The target is a PD-(D/E)XK endonuclease-like domain-containing protein from Thermofilum. The site is the face of a helix, with both hydrophobic and charged side chains, together with neighbouring strands and loops. The binder is a nanobody, and numbering runs sequentially along each chain, without an antibody scheme.

Target sequence: MREYRLLSRALARFERALVSGEPRVAVTRVSSRLAPGRGLGREHGLEYHSRLWGDLDWVLELEEAWTPLPLAWRFRFGWLVGVADLVRFVKARPVAVYEVKSYDTVKRAERVQAALYGLLVELNFATKPSVRLKTPSGEVEVKDWEALALDALRAT

Starting nanobody: EVQLVESGGGLVQPGGSLTLSCAASGFTYLILYMAWYRQAPGKKRELVAGIFSDGETKYMDSVKGRFTISRDNAKNSVYLQMNSLRAEDTAVYYCATIAIRGRDYYQVWGQGTLVTVSS

Structure prediction before any mutation:
Amino acid sequence: MREYRLLSRALARFERALVSGEPRVAVTRVSSRLAPGRGLGREHGLEYHSRLWGDLDWVLELEEAWTPLPLAWRFRFGWLVGVADLVRFVKARPVAVYEVKSYDTVKRAERVQAALYGLLVELNFATKPSVRLKTPSGEVEVKDWEALALDALRAT
Amino acid sequence: EVQLVESGGGLVQPGGSLTLSCAASGFTYLILYMAWYRQAPGKKRELVAGIFSDGETKYMDSVKGRFTISRDNAKNSVYLQMNSLRAEDTAVYYCATIAIRGRDYYQVWGQGTLVTVSS
């Protein structure tokens, strides 16, 4: 199944980024260069996303699944690496990437961070997800995420 | 926190065999790459064998053909079957993994298990 191969390769790519000895930079480091931001979303994101065990094969078996997703891609500067807060899979395809916040204020760094994860999903899965910020009061789409991600990478 | 517990070390004669085991435990974590490293007295810690979540393996040259790494994802465990042991294999063997919780990822090390290959 093509979707099984793509997910398996994405996870292996992340692992290789961490063990290769090649240069790497975290998504959060790239996103914070332009506008430093602090969220409390890490703690709430952890509770919201719940635990994961072993591989992510269960994601491919469900009609709809929501999960954090480790992602990496090799660029000329080295590896861009991080864990996306929440990715929505529908029929084993990643359709949306979310940056989850515990409050409604949205900072530029968080938009850039979400955009970079959108790009990583696109590169790993050959599909363009919607990129969104999920707040207590709703969702905000980052419509210009490809341009925002590419602009952030130029500063890298 | 993820904890790694190694077992199976001991004293063995040259040409003998040992199986090392390492179990990962902790709260709700995604466990990825698992590996065995070793450190002999006066030497730097070196990778012995690793296994990726997709099942691909890697080995240092001197153990290839003699050692086999495997994993059991249902038990969050990794194993090292060591055959045709030599005196040069004497070392403390460490289990290591990449663990993910939420958005954090980090390498975790076990306490080590001593393998002595001696007449």
């Amino acid at each position: 199944m093509r979707e099984y191969r793509l997910l398996s390769r994405a996870l292996a790519r992340f692992e290789r980024a961490l063990v290769s000895g090649e240069p790497r930079v975290a998504v959060t480091r790239v996103s914070s260069r332009l506008a430093p931001g602090r969220g409390l979303g890490r703690e709430h994101g952890l509770e919201y996303h719940s635990r994961l065990w072993g591989d992510l094969d269960w994601v491919l078996e469900l009609e709809e699944a929501w999960t954090p997703l480790p992602l990496a891609w090799r660029f000329r500067f080295g590896w861009l690496v991080g864990v996306a807060d929440l990715v929505r899979f529908v029929k084993a395809r990643p359709v949306a990437v979310y940056e989850v916040k515990s409050y409604d204020t949205v900072k530029r760094a968080e938009r850039v961070q979400a955009a970079l994860y959108g790009l990583l999903v696109e590169l790993n899965f050959a599909t363009k997800p919607s990129v969104r910020l999920k707040t207590p009061s709703g969702e905000v789409e980052v419509k210009d995420w490809e341009a925002l991600a590419l602009d952030a990478l130029r500063a890298t | 926190e993820v904890q790694l517990v190694e077992s199976g070390g001991g004293l063995v004669q040259p040409g003998g065999s040992l199986t090392l085991s390492c179990a990962a435990s902790g709260f709700t974590y995604l466990i990825l790459y698992m590996a065995w490293y070793r450190q002999a007295p006066g030497k730097k810690r070196e990778l012995v064998a690793g296994i990726f979540s997709d099942g691909e393996t890697k080995y240092m040259d001197s153990v290839k053909g003699r050692f086999t790494i495997s994993r059991d994802n249902a038990k969050n465990s990794v194993y090292l079957q060591m055959n045709s042991l030599r005196a040069e294999d004497t070392a403390v063997y460490y289990c290591a993994t990449i663990a993910i919780r939420g958005r954090d990822y980090y390498q975790v090390w076990g306490q080590g298990t001593l393998v002595t290959v001696s007449s």

All structures and outcomes here are computed, so experiments might tell a different story.

At the outset, the nanobody's CDR1 and CDR2 gather around target E15, R16 and V19, while CDR3 covers target F14 and L18 and reaches D85. Each step edits the best design so far, which I call the parent sequence.

We begin with R to Y at position 103, in CDR3. In the prediction, this variant looks like a worse binder than the parent sequence. Binder R103 forms salt bridges with target D85 and E99 and hydrogen-bonds to the backbone of target V83. Tyrosine gives up the charge, but the variant cannot be placed reliably, so I can't separate that from a poor fit of the ring.

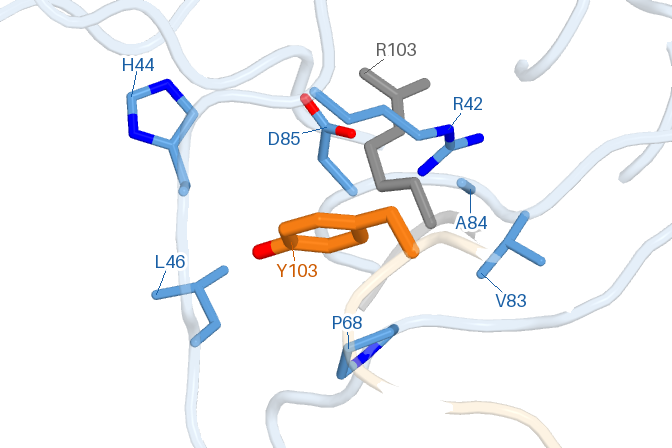
R to Y at position 103, with the old side chain gray, the new one orange, and target residues including V83 and D85 blue. Dashes in these pictures mark polar contacts in a single prediction; the text goes by what most predictions agree on, which may be fewer bonds.

Next comes I to V at position 98, also in CDR3, and in its presence predicted binding appears diminished. Binder I98 rests against target L18. Valine is one carbon smaller and may fill that hydrophobic contact less well, though its placement is uncertain.

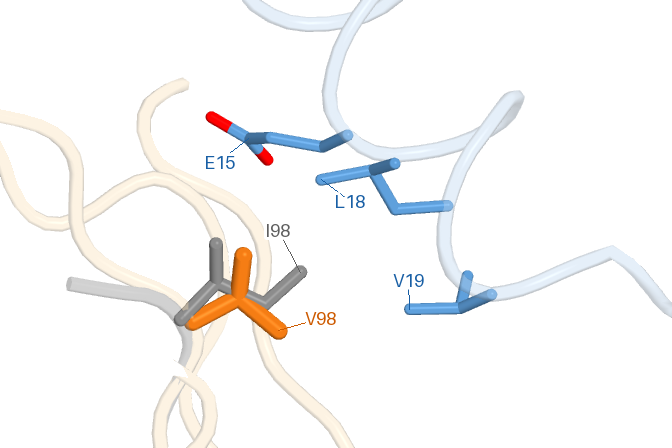
I to V at position 98, laid onto the parent's pose beside target E15, L18 and V19.

Incorporating D to P at position 104 is expected to reduce affinity. Binder D104 has no consistent contact with the target and the variant has no dependable pose, so contacts don't explain this. Proline restricts the backbone and might distort CDR3.

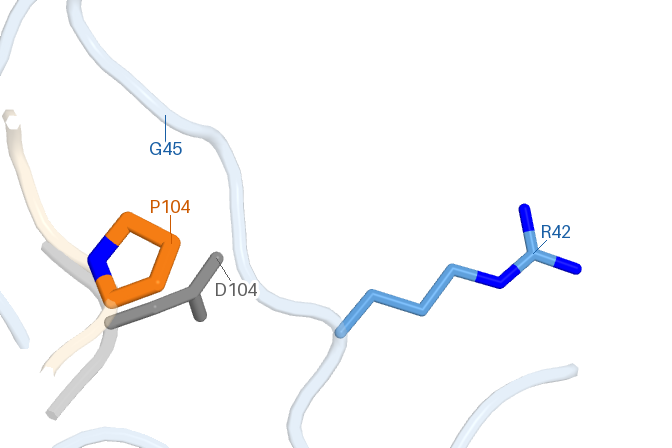
D to P at position 104, with target R42 and G45.

If I had to sum up the prediction for S to R at position 53 in a word, it'd be worse. Binder S53, in CDR2, hydrogen-bonds to target E15 through both backbone and side chain. Arginine could in principle pair with a glutamate, but no clear binding arrangement emerges, and I suspect it is too long for this spot.

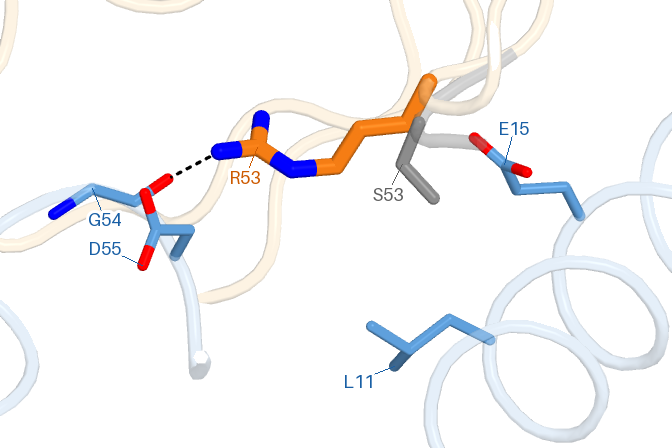
S to R at position 53, with target L11, E15, G54 and D55.

The next step combines Y to R at position 33, F to W at position 52 and R to M at position 103. It leaves the nanobody a weaker predicted binder. In the parent sequence, the rings of Y33 and F52 lie against target E15 and V19, while binder R103 pairs with target D85 and E99. With every CDR changed and no trustworthy pose, I can't blame any one edit.

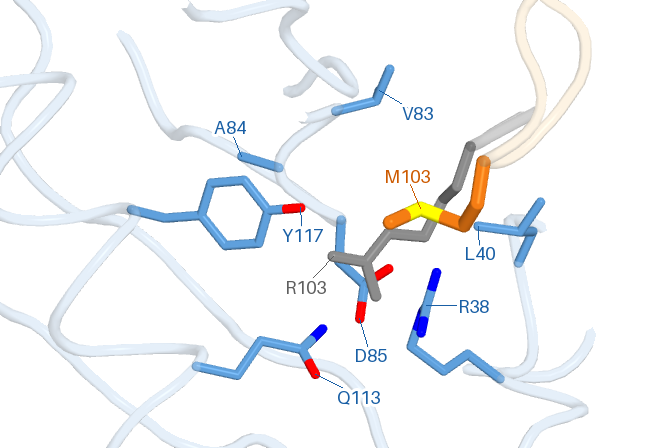
R to M at position 103, with target residues including R38, V83 and D85.

The variant with Q to Y at position 107, in CDR3, looks like a better binder than the parent sequence in the prediction. Binder Q107 has no lasting contact, whereas the tyrosine hydrogen-bonds to the backbone of target L18, plausibly because its rigid ring holds a donor farther out. Elsewhere, binder Y29 gains a hydrogen bond to the backbone of target P68, and the backbone of binder Y33 bonds to target E15. Binder L30 and Y105 lose their packing against target G54 and V83, respectively. Y107 is carried forward.

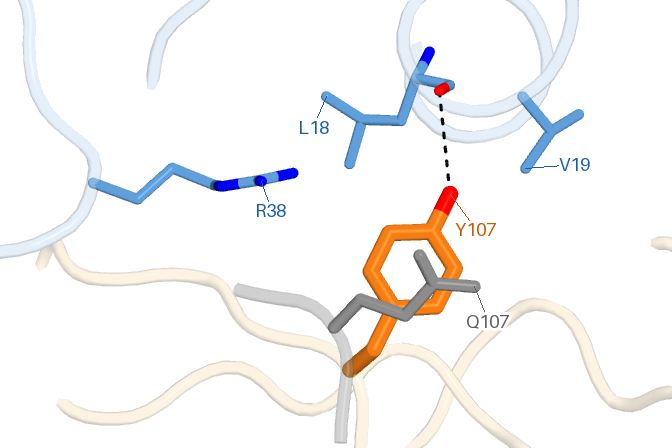
Q to Y at position 107, with target L18, V19 and R38.

In the presence of F to T at position 27, R to L at position 101 and Y to N at position 105, modelled binding appears greatly diminished. Binder Y105 spans target F14 and L18, while the small, polar asparagine reaches only F14. Binder positions 27 and 101 make at most glancing contacts before or after. Binder Y29 also loses target T67 and P68, and binder R103 comes close to the like charge of target R38. Lost hydrophobic cover at position 105 is my leading suspect, but that edit is never tested alone.

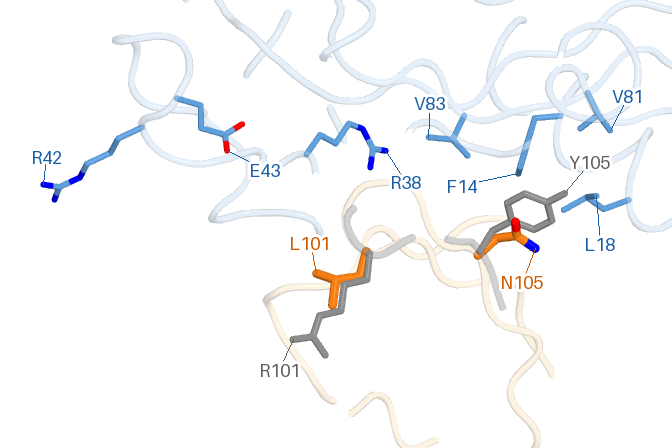
Y to N at position 105 and R to L at position 101, with target residues including F14, L18 and R42.

Incorporating Y to G at position 33, F to R at position 52 and D to E at position 54 is predicted to reduce affinity sharply. This removes the aromatic rings over target E15 and V19, lengthens the acid that pairs with target R16, and adds a positive charge where binder F52 touches that arginine. Any of these could hurt, and the variant's pose is too uncertain to say which does.

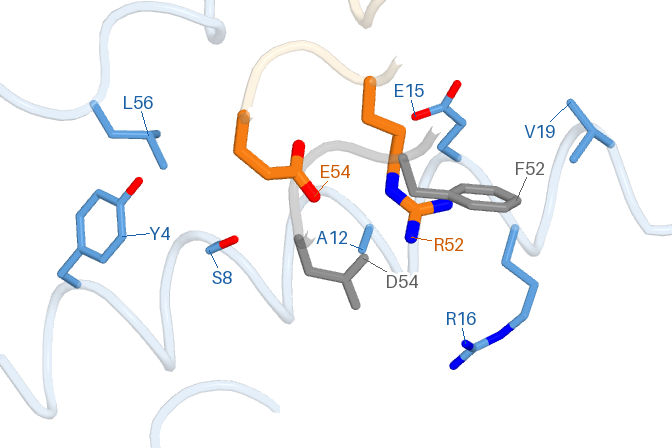
F to R at position 52 and D to E at position 54, with target residues including A12, E15, R16 and V19.

For Y to M at position 29, in CDR1, the computed verdict in a word is worse. Binder Y29 lies against target L56 and P68, hydrogen-bonding to target T67 and the P68 backbone. Methionine, with neither ring nor hydroxyl, merely grazes target W53, which may account for the decline. Binder D54 also loses touch with target S8.

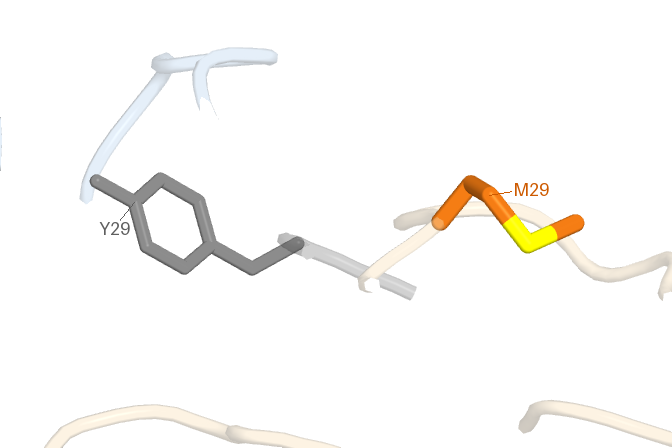
Y to M at position 29, with the old binder laid onto the new pose and no target residue near enough to draw.

Together, T to G at position 28, F to Y at position 52 and R to L at position 103 leave the nanobody a stronger predicted binder. The backbone hydrogen bond between binder T28 and target L52 gives way to faint glycine contacts with target Y48 and S50. Binder Y52 keeps the ring's packing on target E15, R16 and V19. Binder L103 gives up the arginine's salt bridges and hydrogen bond, and sits against target R42, P68 and D85.

The pose shifts as well, and binder Y29 lets go of target T67 and P68. Those lost polar contacts thus seem dispensable in the new arrangement, though the contacts don't readily explain the gain and no single edit can claim it. All three enter the parent sequence.

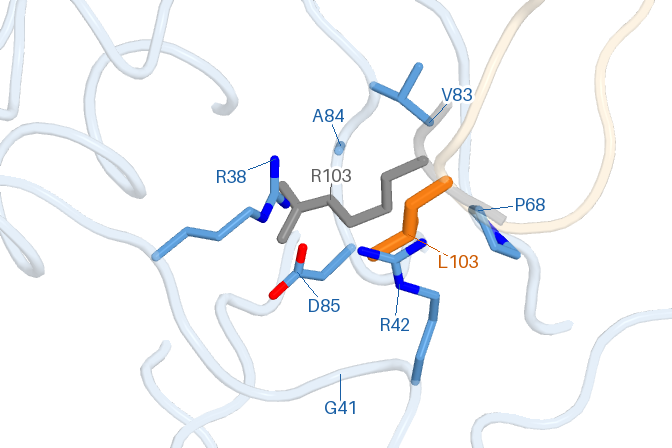
R to L at position 103, with target residues including R42, P68 and D85.

With I to V at position 100, in CDR3, the modelled variant looks like a better binder than the parent sequence. Both side chains nestle against target F14 and P70, so the contacts offer no explanation; perhaps the smaller one fits more comfortably. V100 is kept.

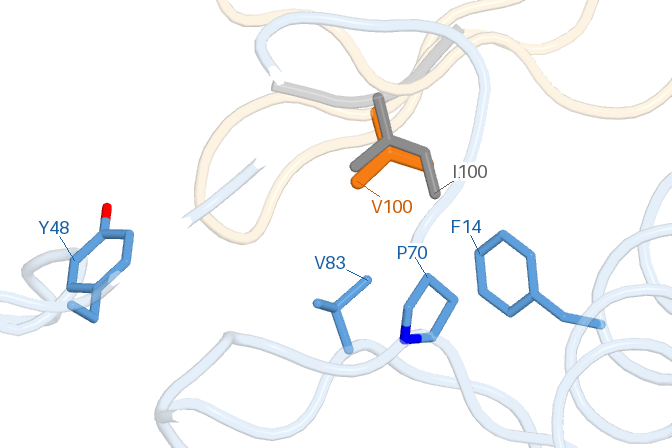
I to V at position 100, with target F14, Y48, P70 and V83.

In the presence of I to V at position 31, S to K at position 53 and K to I at position 58, predicted binding appears much diminished. Binder I31 only brushes target W53 and G54, as binder K58 does target V19, whereas binder S53 hydrogen-bonds to target E15. A long, basic residue at position 53 echoes the earlier arginine, but without a reliable pose or a lysine-only variant that remains a suspicion.

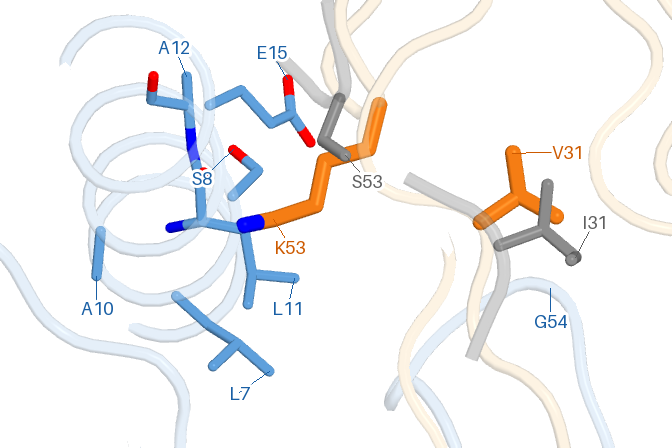
S to K at position 53 and I to V at position 31, laid onto the parent's pose near target L11, E15 and G54.

Incorporating D to R at position 54, in CDR2, is expected to cut affinity severely. Binder D54 sits against target S8 and A12 and forms a salt bridge with target R16. The arginine instead hydrogen-bonds to target Y4 and S8 and pairs with target D57, while binder L32 loses contact with target L11. The new interactions apparently cannot repay a charge reversal beside target R16.

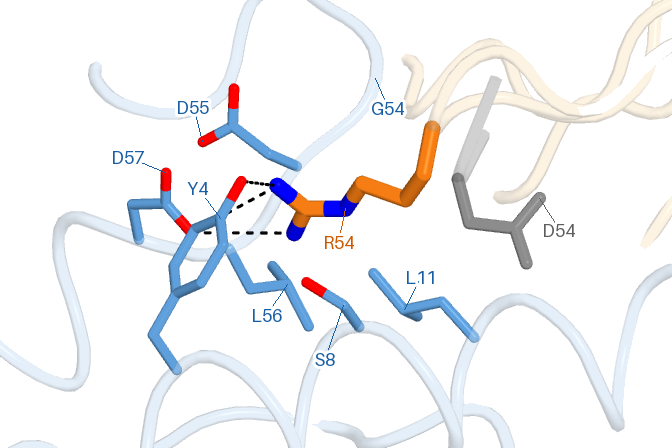
D to R at position 54, with the old binder laid onto the new pose near target Y4, S8 and D57.

In a word, the prediction for Y to V at position 107 is worse. In the current parent sequence, Y107 leans on target L18 and hydrogen-bonds to its backbone and to target R24. Valine, short and without a hydroxyl, holds none of these contacts, and binder Y105 regaining target V83 does not seem to compensate.

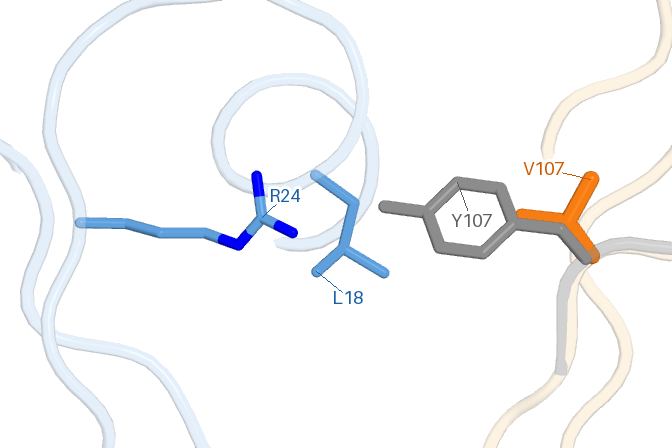
Y to V at position 107, with target L18 and R24.

A step within CDR1 brings F to L at position 27, I to S at position 31 and Y to N at position 33, leaving a far weaker predicted binder. Binder F27 and I31 only skim the target around W53, while binder Y33 covers target E15 and V19. Losing that ring is a plausible cause, although the pose is unresolved and the other edits could disturb the loop's shape.

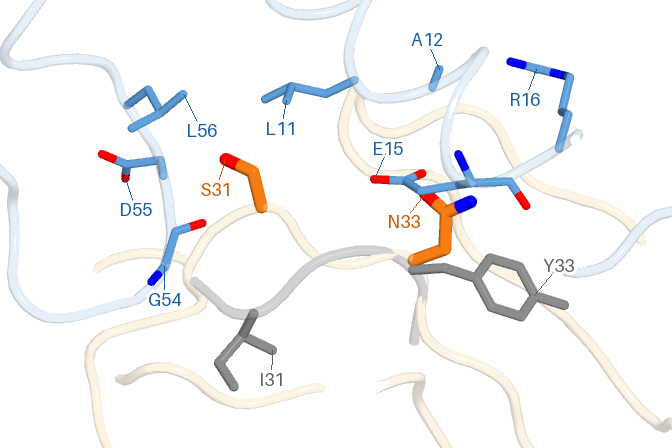
Y to N at position 33 and I to S at position 31, laid onto the parent's pose near target E15, R16 and G54.

The variant with E to L at position 56, in CDR2, looks like a far worse binder than the parent sequence in the model. Binder E56 forms a salt bridge with target R16, which the neutral leucine scarcely reaches. Binder L30 picks up target G54, but the lost charge pair probably dominates.

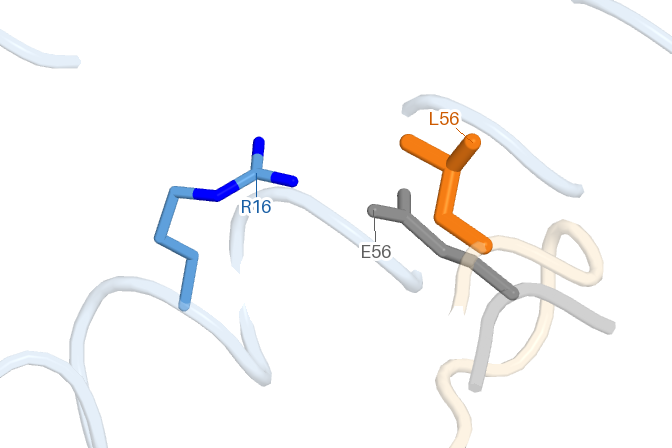
E to L at position 56, with target R16.

With Y to L at position 33, computed binding appears diminished. The leucine keeps the backbone hydrogen bond and the packing with target E15, but it misses target V19, and binder Y52 loses V19 too. I infer that the ring at position 33 both covers that valine and helps seat its aromatic neighbour.

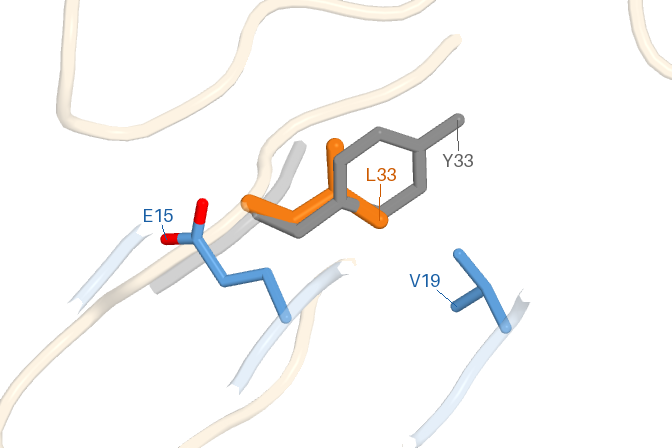
Y to L at position 33, with target E15 and V19.

The best design overall is the starting nanobody with G28, Y52, V100, L103 and Y107, and it is predicted to bind far better than the start, with a confidently modelled interface.

Final sequence: EVQLVESGGGLVQPGGSLTLSCAASGFGYLILYMAWYRQAPGKKRELVAGIYSDGETKYMDSVKGRFTISRDNAKNSVYLQMNSLRAEDTAVYYCATIAVRGLDYYYVWGQGTLVTVSS

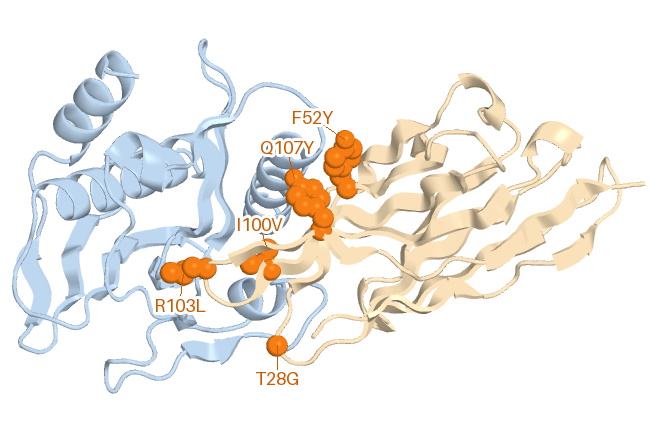
The whole final complex, with the target pale blue, the binder pale orange, and side chains that differ from the start as orange spheres.

For this target, the predictions favor a binder that satisfies the helix's charges while covering its hydrophobic face. That means acidic side chains at binder positions 54 and 56 for target R16, a small hydrogen-bonding serine at 53 for target E15, and aromatic rings at 33 and 52 over target E15 and V19. Binder L30 and L32 add packing around target P70 and F14, though neither is varied.

In CDR3, the predictions favor isoleucine at 98 against target L18, valine at 100 against target F14 and P70, and tyrosine at 107 reaching target L18 and R24. A ring at binder position 105 and leucine at 103 also fit, on evidence from combined edits only. The changes to avoid are removing or reversing the negative charges facing target R16, putting a long basic residue at binder position 53 or proline at 104, and trading the tyrosines at 33 and 107 for smaller side chains.